# Interface mutations in a minibinder against glutaredoxin

The target was a glutaredoxin from Pseudomonadota.

Target sequence: MAKVEIYTRQTCGFCVRAKMLLQQKQVEFSEISIDEFPEKRAEMIERSQGRMTVPQIFINDKPIGGCDDLFDLHYDGSLDALLNK

Starting binder sequence: GLKEKILESILKHVENEGYHYVNGMLKIGVFADGHVYPLIKVDGKWMLVSFEEYERIRREAEKEDYREEVLKFVKTPKFKEKLEEVIDEFLASQ

Predicted complex (target, then binder):
């Protein structure tokens, strides 16, 4: 099973859409709220090599990017392979 | 109603610096009543759209750099007036 992590904020619409896609793929994922855990914002920025916005998605510790990047992988058919499907 | 929820959410995103400028497009992903309403600026025009329309636009749109203009504008009182206009246009097209 792939290790999936997503950094989010409350009321973030693109975070919601990213989570909906992961849920549609029936993937378990860890949600890391940078509103609830402000120290996690610095962690997110470091792991993504400078991206400051949510969502930020990591699959098996690989930085995927945000919602657009996740959907691009979905549309080009490579997301399932990254999720070990 | 829905207009007021969308307006409040956008203004809160701007206040909390929750907006994105990516690939030449400003976007704010608003979530209200179970739906996502992207606010975007494309080809000099502000638009509120459905997520499905957003996906079509971002994949087809040519990238233009409005970053400085947009980041200054969202800090002004006239931004709220523009938001009301684009929200009204979106809801009327339903």

All structures and changes in binding were computed, and none was checked by experiment.

## The surface around target Phe14 and Asp68

The first candidate combined I28Y and Y54I. Binder Ile28, on strand 2, only grazed target Phe14, while Tyr54, on helix 2, lay against that ring and hydrogen-bonded to target Asp68. Predicted affinity decreased sharply, and no reliable complex emerged. Isoleucine cannot supply the hydrogen bond, but the bulkier residue at 28 may also have contributed.

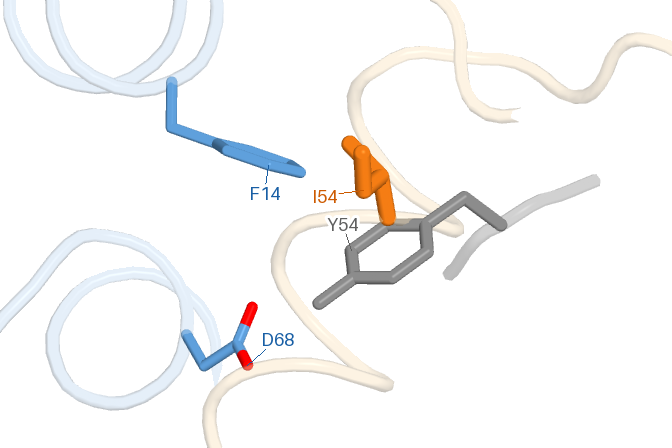
Y54I is overlaid on the parent's pose near target Phe14 and Asp68, with the old side chain gray, the new one orange and target residues blue. Throughout, dashed lines are the polar contacts of just the one model drawn; a bond that most other predictions lack is treated as absent in the text.

R58P replaced a helix 2 arginine that formed salt bridges with target Asp68 and Asp72 and hydrogen-bonded to the Asp68 backbone. The calculation strongly disfavored it and could not place the binder with confidence. Proline removes the charge facing this acidic patch and tends to distort a helix, so either effect could have been responsible.

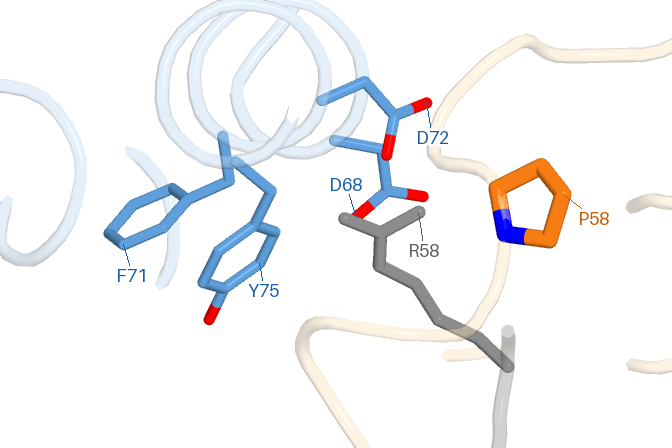
R58P is overlaid on the parent's pose beside target Asp68, Phe71, Asp72 and Tyr75.

Next came G29N with R59L. Binder Gly29, on strand 2, made a backbone hydrogen bond with target Gly13, and Arg59, on helix 2, rested against target Tyr75. The predicted effect was strongly negative, leaving no dependable binding mode. Asparagine may have crowded the closely approaching backbones, although its effect could not be separated from that of the leucine.

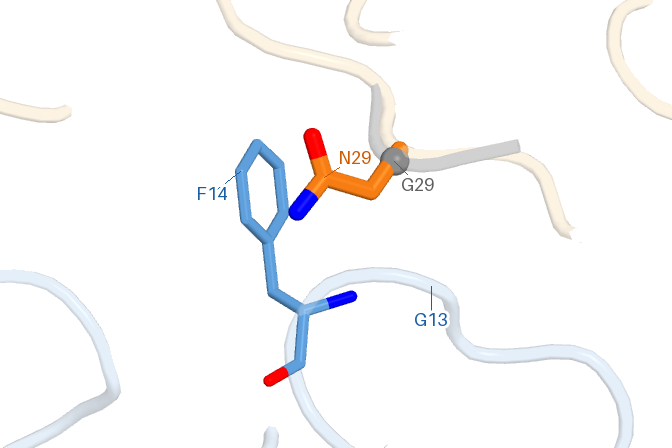
G29N is superimposed on the parent's pose next to target Gly13 and Phe14.

Y54R and R58Y exchanged the binder tyrosine that touched target Phe14 and Asp68 with the arginine that paired with target Asp68 and Asp72. Predicted affinity fell steeply, and the arrangement of the chains was uncertain. Since composition was unchanged, the ring and the charge probably mattered through their exact placement along helix 2.

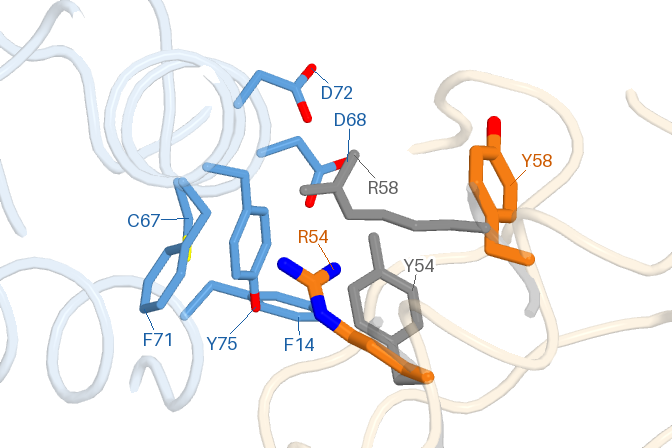
Y54R and R58Y are laid onto the parent's pose near target Phe14, Asp68 and Asp72.

Another candidate paired I28Y, at the edge of target Phe14, with R58K, at the binder's salt bridges to target Asp68 and Asp72. It was heavily disfavored by the calculation and gave no trustworthy complex. Lysine keeps the charge but lacks the broad guanidinium group suited to spanning neighboring carboxylates. That may have mattered, though I28Y could equally have caused the loss.

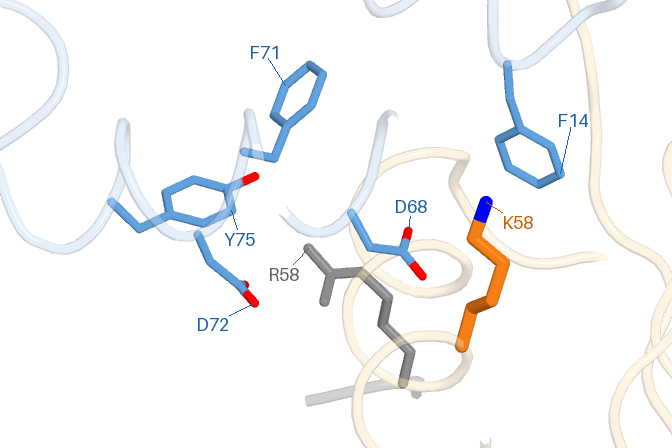
R58K is shown on the parent's pose with target Phe14, Asp68 and Asp72.

K27F altered a strand 2 lysine that lay along target Phe14 and formed a salt bridge with target Asp68. The result was a large decrease in predicted affinity, with no well-defined pose. Lysine probably suited this spot because it offers both a hydrocarbon stem for the ring and a charged tip for the acid, whereas phenylalanine offers only nonpolar surface.

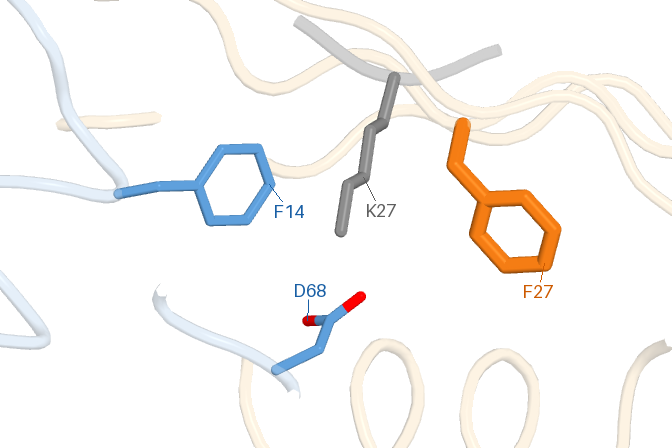
K27F is overlaid on the parent's pose beside target Phe14 and Asp68.

E55P and R58M both fell in helix 2. Binder Glu55 touched target Phe71 and sat near the like charge of Asp68, one of the target acids paired with binder Arg58. The predicted effect was large and negative, and the binder found no convincing placement. Any relief of repulsion was presumably outweighed by a proline in the helix, the missing salt bridges, or both.

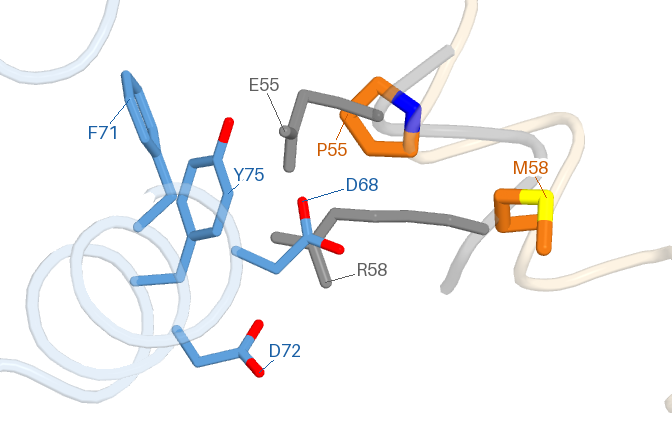
E55P and R58M are laid onto the parent's pose by target Asp68, Phe71, Asp72 and Tyr75.

## The target loop from Arg51 to Val54

With the starting design still the parent, G18D was combined with H20E. Binder Gly18, in a loop, had no steady target contact. His20, on strand 1, lay against target Thr53 and hydrogen-bonded to it and to the backbone of target Val54. Predicted affinity increased greatly, and this candidate became the parent.

Binder Asp18 now supplied the hydrogen bond to Val54, while Glu20 kept the Thr53 contacts and added a salt bridge with target Arg51. Elsewhere, binder His13 settled against target Thr11, binder Asn16 met target Arg9, and binder Glu55 hydrogen-bonded to target Tyr75. Acidic side chains apparently suited this arginine-bearing side of the target, but neither mutation could be credited alone.

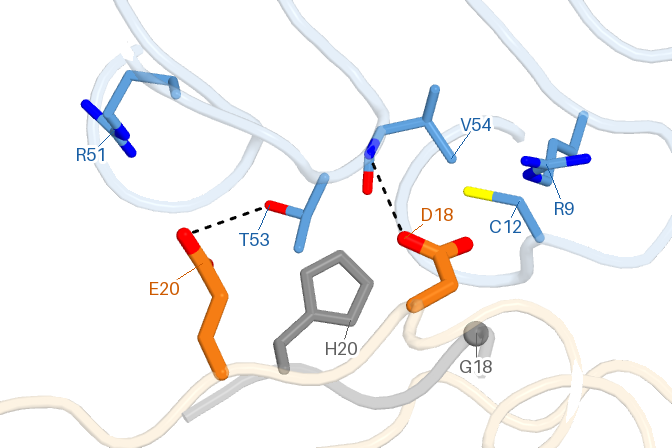
H20E and G18D are shown with target Arg9, Arg51, Thr53 and Val54.

## The target segment from Arg9 to Arg17

L26P and G29A changed strand 2, where Leu26 had no persistent target contact and Gly29 hydrogen-bonded to the backbone of target Gly13. The calculation strongly disfavored the pair. Ala29 kept that bond and pressed against target Gly13 and Phe14, while Pro26 stayed out of steady contact. Binder His13 lost its packing against target Thr11, and binder Glu52 lost a salt bridge with target Arg17. The added methyl may have shifted the binder, or proline may have disturbed the strand.

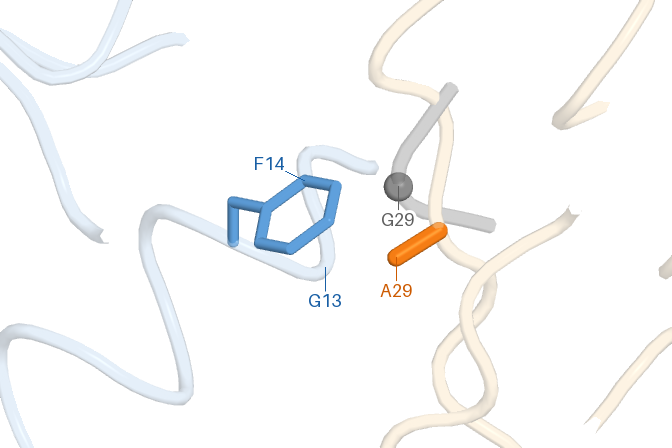
G29A is shown beside target Gly13 and Phe14.

S9N lengthened a helix 1 serine that only brushed target Thr11. The predicted effect was positive, and the mutation was carried forward. Asn9 packed against Thr11, binder His13 gained a hydrogen bond to that threonine and contact with target Cys12, and binder Asp18 came against target Thr53. The longer polar side chain probably helped seat helix 1 on the target loop.

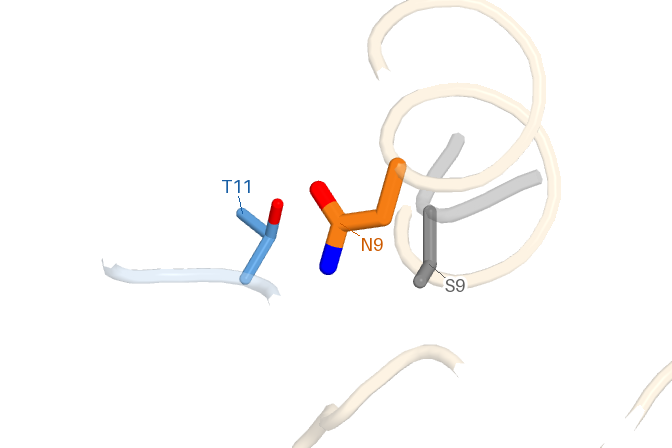
S9N is shown next to target Thr11.

In the following candidate, N16D changed a helix 1 residue lying against target Arg9, and G29L replaced the glycine bonded to target Gly13. Predicted affinity decreased greatly, with no reliable pose. An aspartate near arginine would seem reasonable, so crowding by leucine was the likelier cause. That fitted the asparagine and alanine candidates, although position 29 was never changed alone.

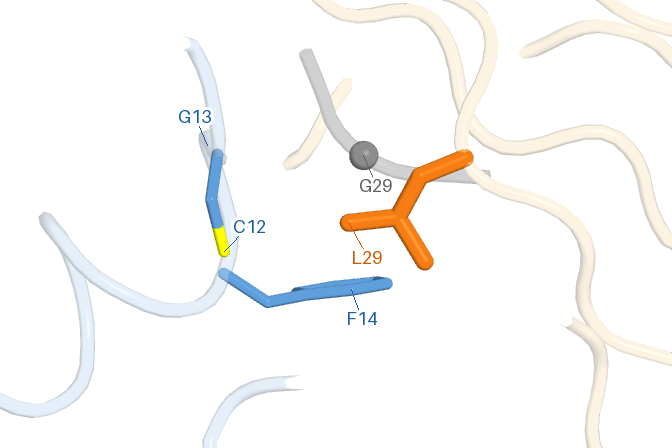
G29L is shown with target Cys12, Gly13 and Phe14.

F31H replaced a strand 2 phenylalanine that touched target Val16 and shared a backbone hydrogen bond with target Thr11. Predicted affinity was essentially unchanged, and the parent was retained. His31 kept those contacts, hydrogen-bonded to the backbone of target Gln10 and lay against target Thr11, Cys12 and Gly13. The extra contacts brought no evident benefit, perhaps because burying a more polar ring carries a cost.

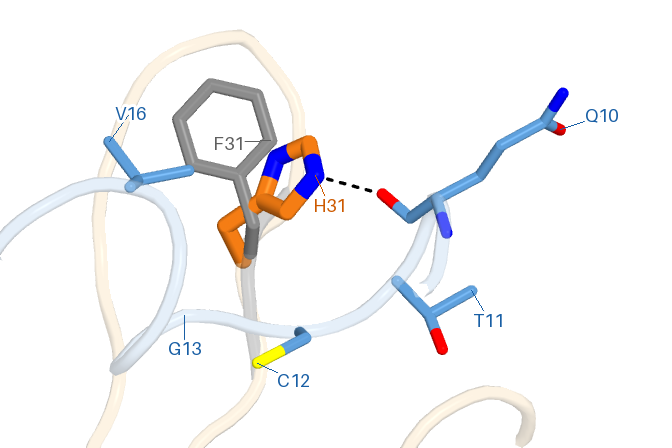
F31H is shown among target Gln10, Thr11, Cys12, Gly13 and Val16.

E17F and E52K removed a loop glutamate that skimmed target Met52 and Thr53 and a helix 2 glutamate paired with target Arg17. The predicted effect was strongly negative, and no credible complex formed. Setting lysine opposite arginine was the most obvious liability, but the phenylalanine could also have upset the binder loop.

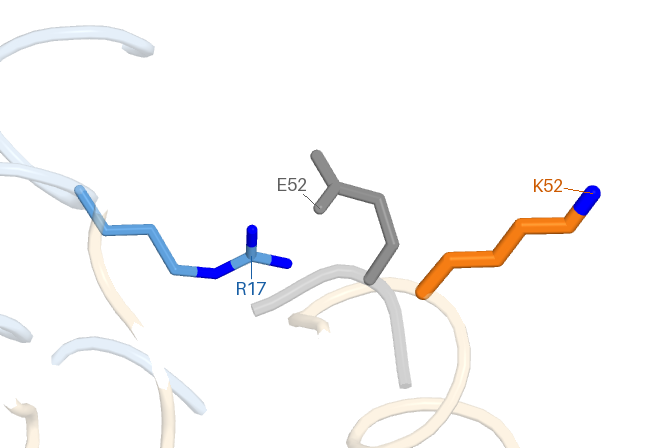
E52K is shown with target Arg17.

D18T was tried with V30T. In the parent, binder Asp18 formed a salt bridge with target Arg9, touched target Thr53 and hydrogen-bonded to the target's Val54 backbone, while Val30, on strand 2, scarcely reached target Thr11 and Gly13. The candidate was heavily disfavored by the calculation, its pose unresolved. Losing the carboxylate seemed the simplest explanation, though a more polar residue at 30 might also have weakened the fold.

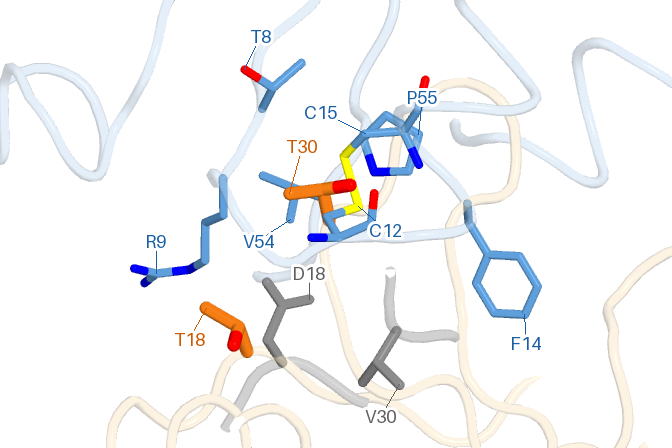
D18T and V30T are overlaid on the parent's pose near target Arg9, Cys12, Phe14 and Val54.

## The binder's sheet and helix 1

K12L and P38V changed a helix 1 lysine with no stable target contact and a strand 3 proline resting on target Phe14. Predicted affinity increased, and both mutations passed into the parent. Val38 kept the Phe14 contact, Leu12 just reached target Thr11, and binder His13 gained contact with target Arg9. These modest changes did not clearly explain the gain. Valine may have suited the strand better, or leucine may have steadied the helix.

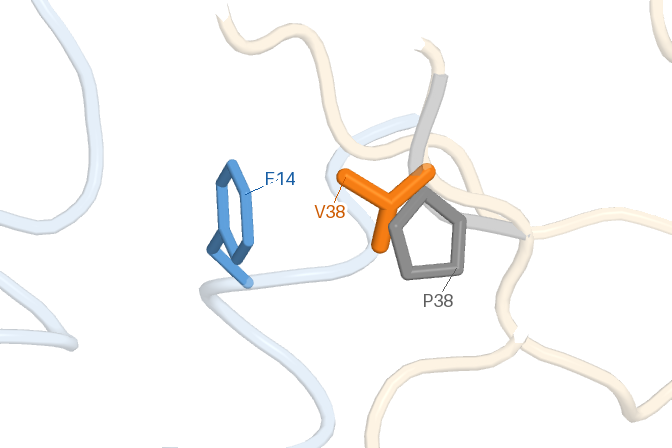
P38V is shown beside target Phe14.

I28W and V30K altered strand 2 residues with only glancing contacts, Ile28 to target Phe14 and Val30 to target Thr11, Cys12 and Gly13. Predicted affinity dropped sharply, and the binder could not be placed reliably. Such light contacts explained little, but added bulk or charge might have disrupted the strand on either side of Gly29.

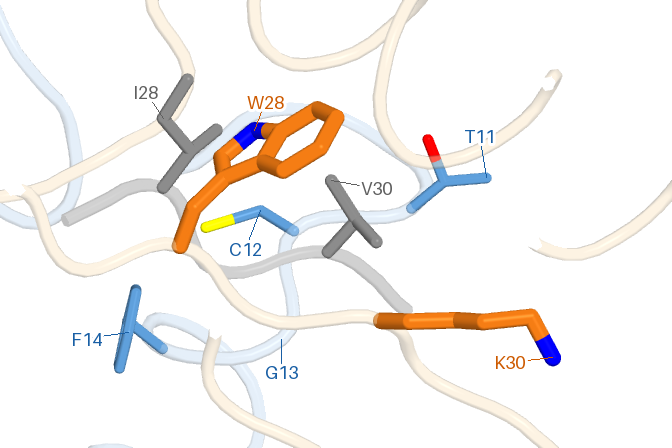
V30K and I28W are shown with target Thr11, Cys12, Gly13 and Phe14.

## The whole interface

The best candidate carried S9N, K12L, G18D, H20E and P38V. Its interface was modelled with confidence, and its predicted affinity was far above that of the starting design.

Final binder sequence: GLKEKILENILLHVENEDYEYVNGMLKIGVFADGHVYVLIKVDGKWMLVSFEEYERIRREAEKEDYREEVLKFVKTPKFKEKLEEVIDEFLASQ

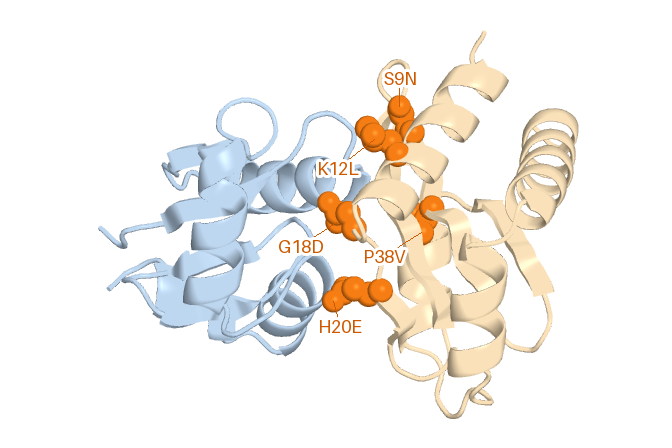
The final complex is shown with the target pale blue, the binder pale orange and the side chains that differ from the start as orange spheres.

The predictions favored a binder that matched charges on both sides of a closely fitted center. Acidic binder residues faced the target's arginines, with Asp18 at Arg9, Glu20 at Arg51 and Glu52 at Arg17. Binder Lys27 and Arg58 met target Asp68, with Arg58 also reaching target Asp72, and binder Tyr54 offered a hydroxyl to Asp68 and a ring to target Phe14. Nonpolar binder residues Val36, Val38 and Phe51 covered the target helix around Phe14, while polar Asn9 and His13 fitted against target Thr11. Binder position 31 accepted either phenylalanine or histidine.

The calculation favored keeping binder Gly29 against the backbone of target Gly13, flanked by Ile28 and Val30. It disfavored candidates that enlarged these residues, removed or reversed the paired charges, or put proline into helix 2 or strand 2. Most of those mutations came in pairs, so the clearest predicted case for retaining individual residues was at Lys27 and Arg58.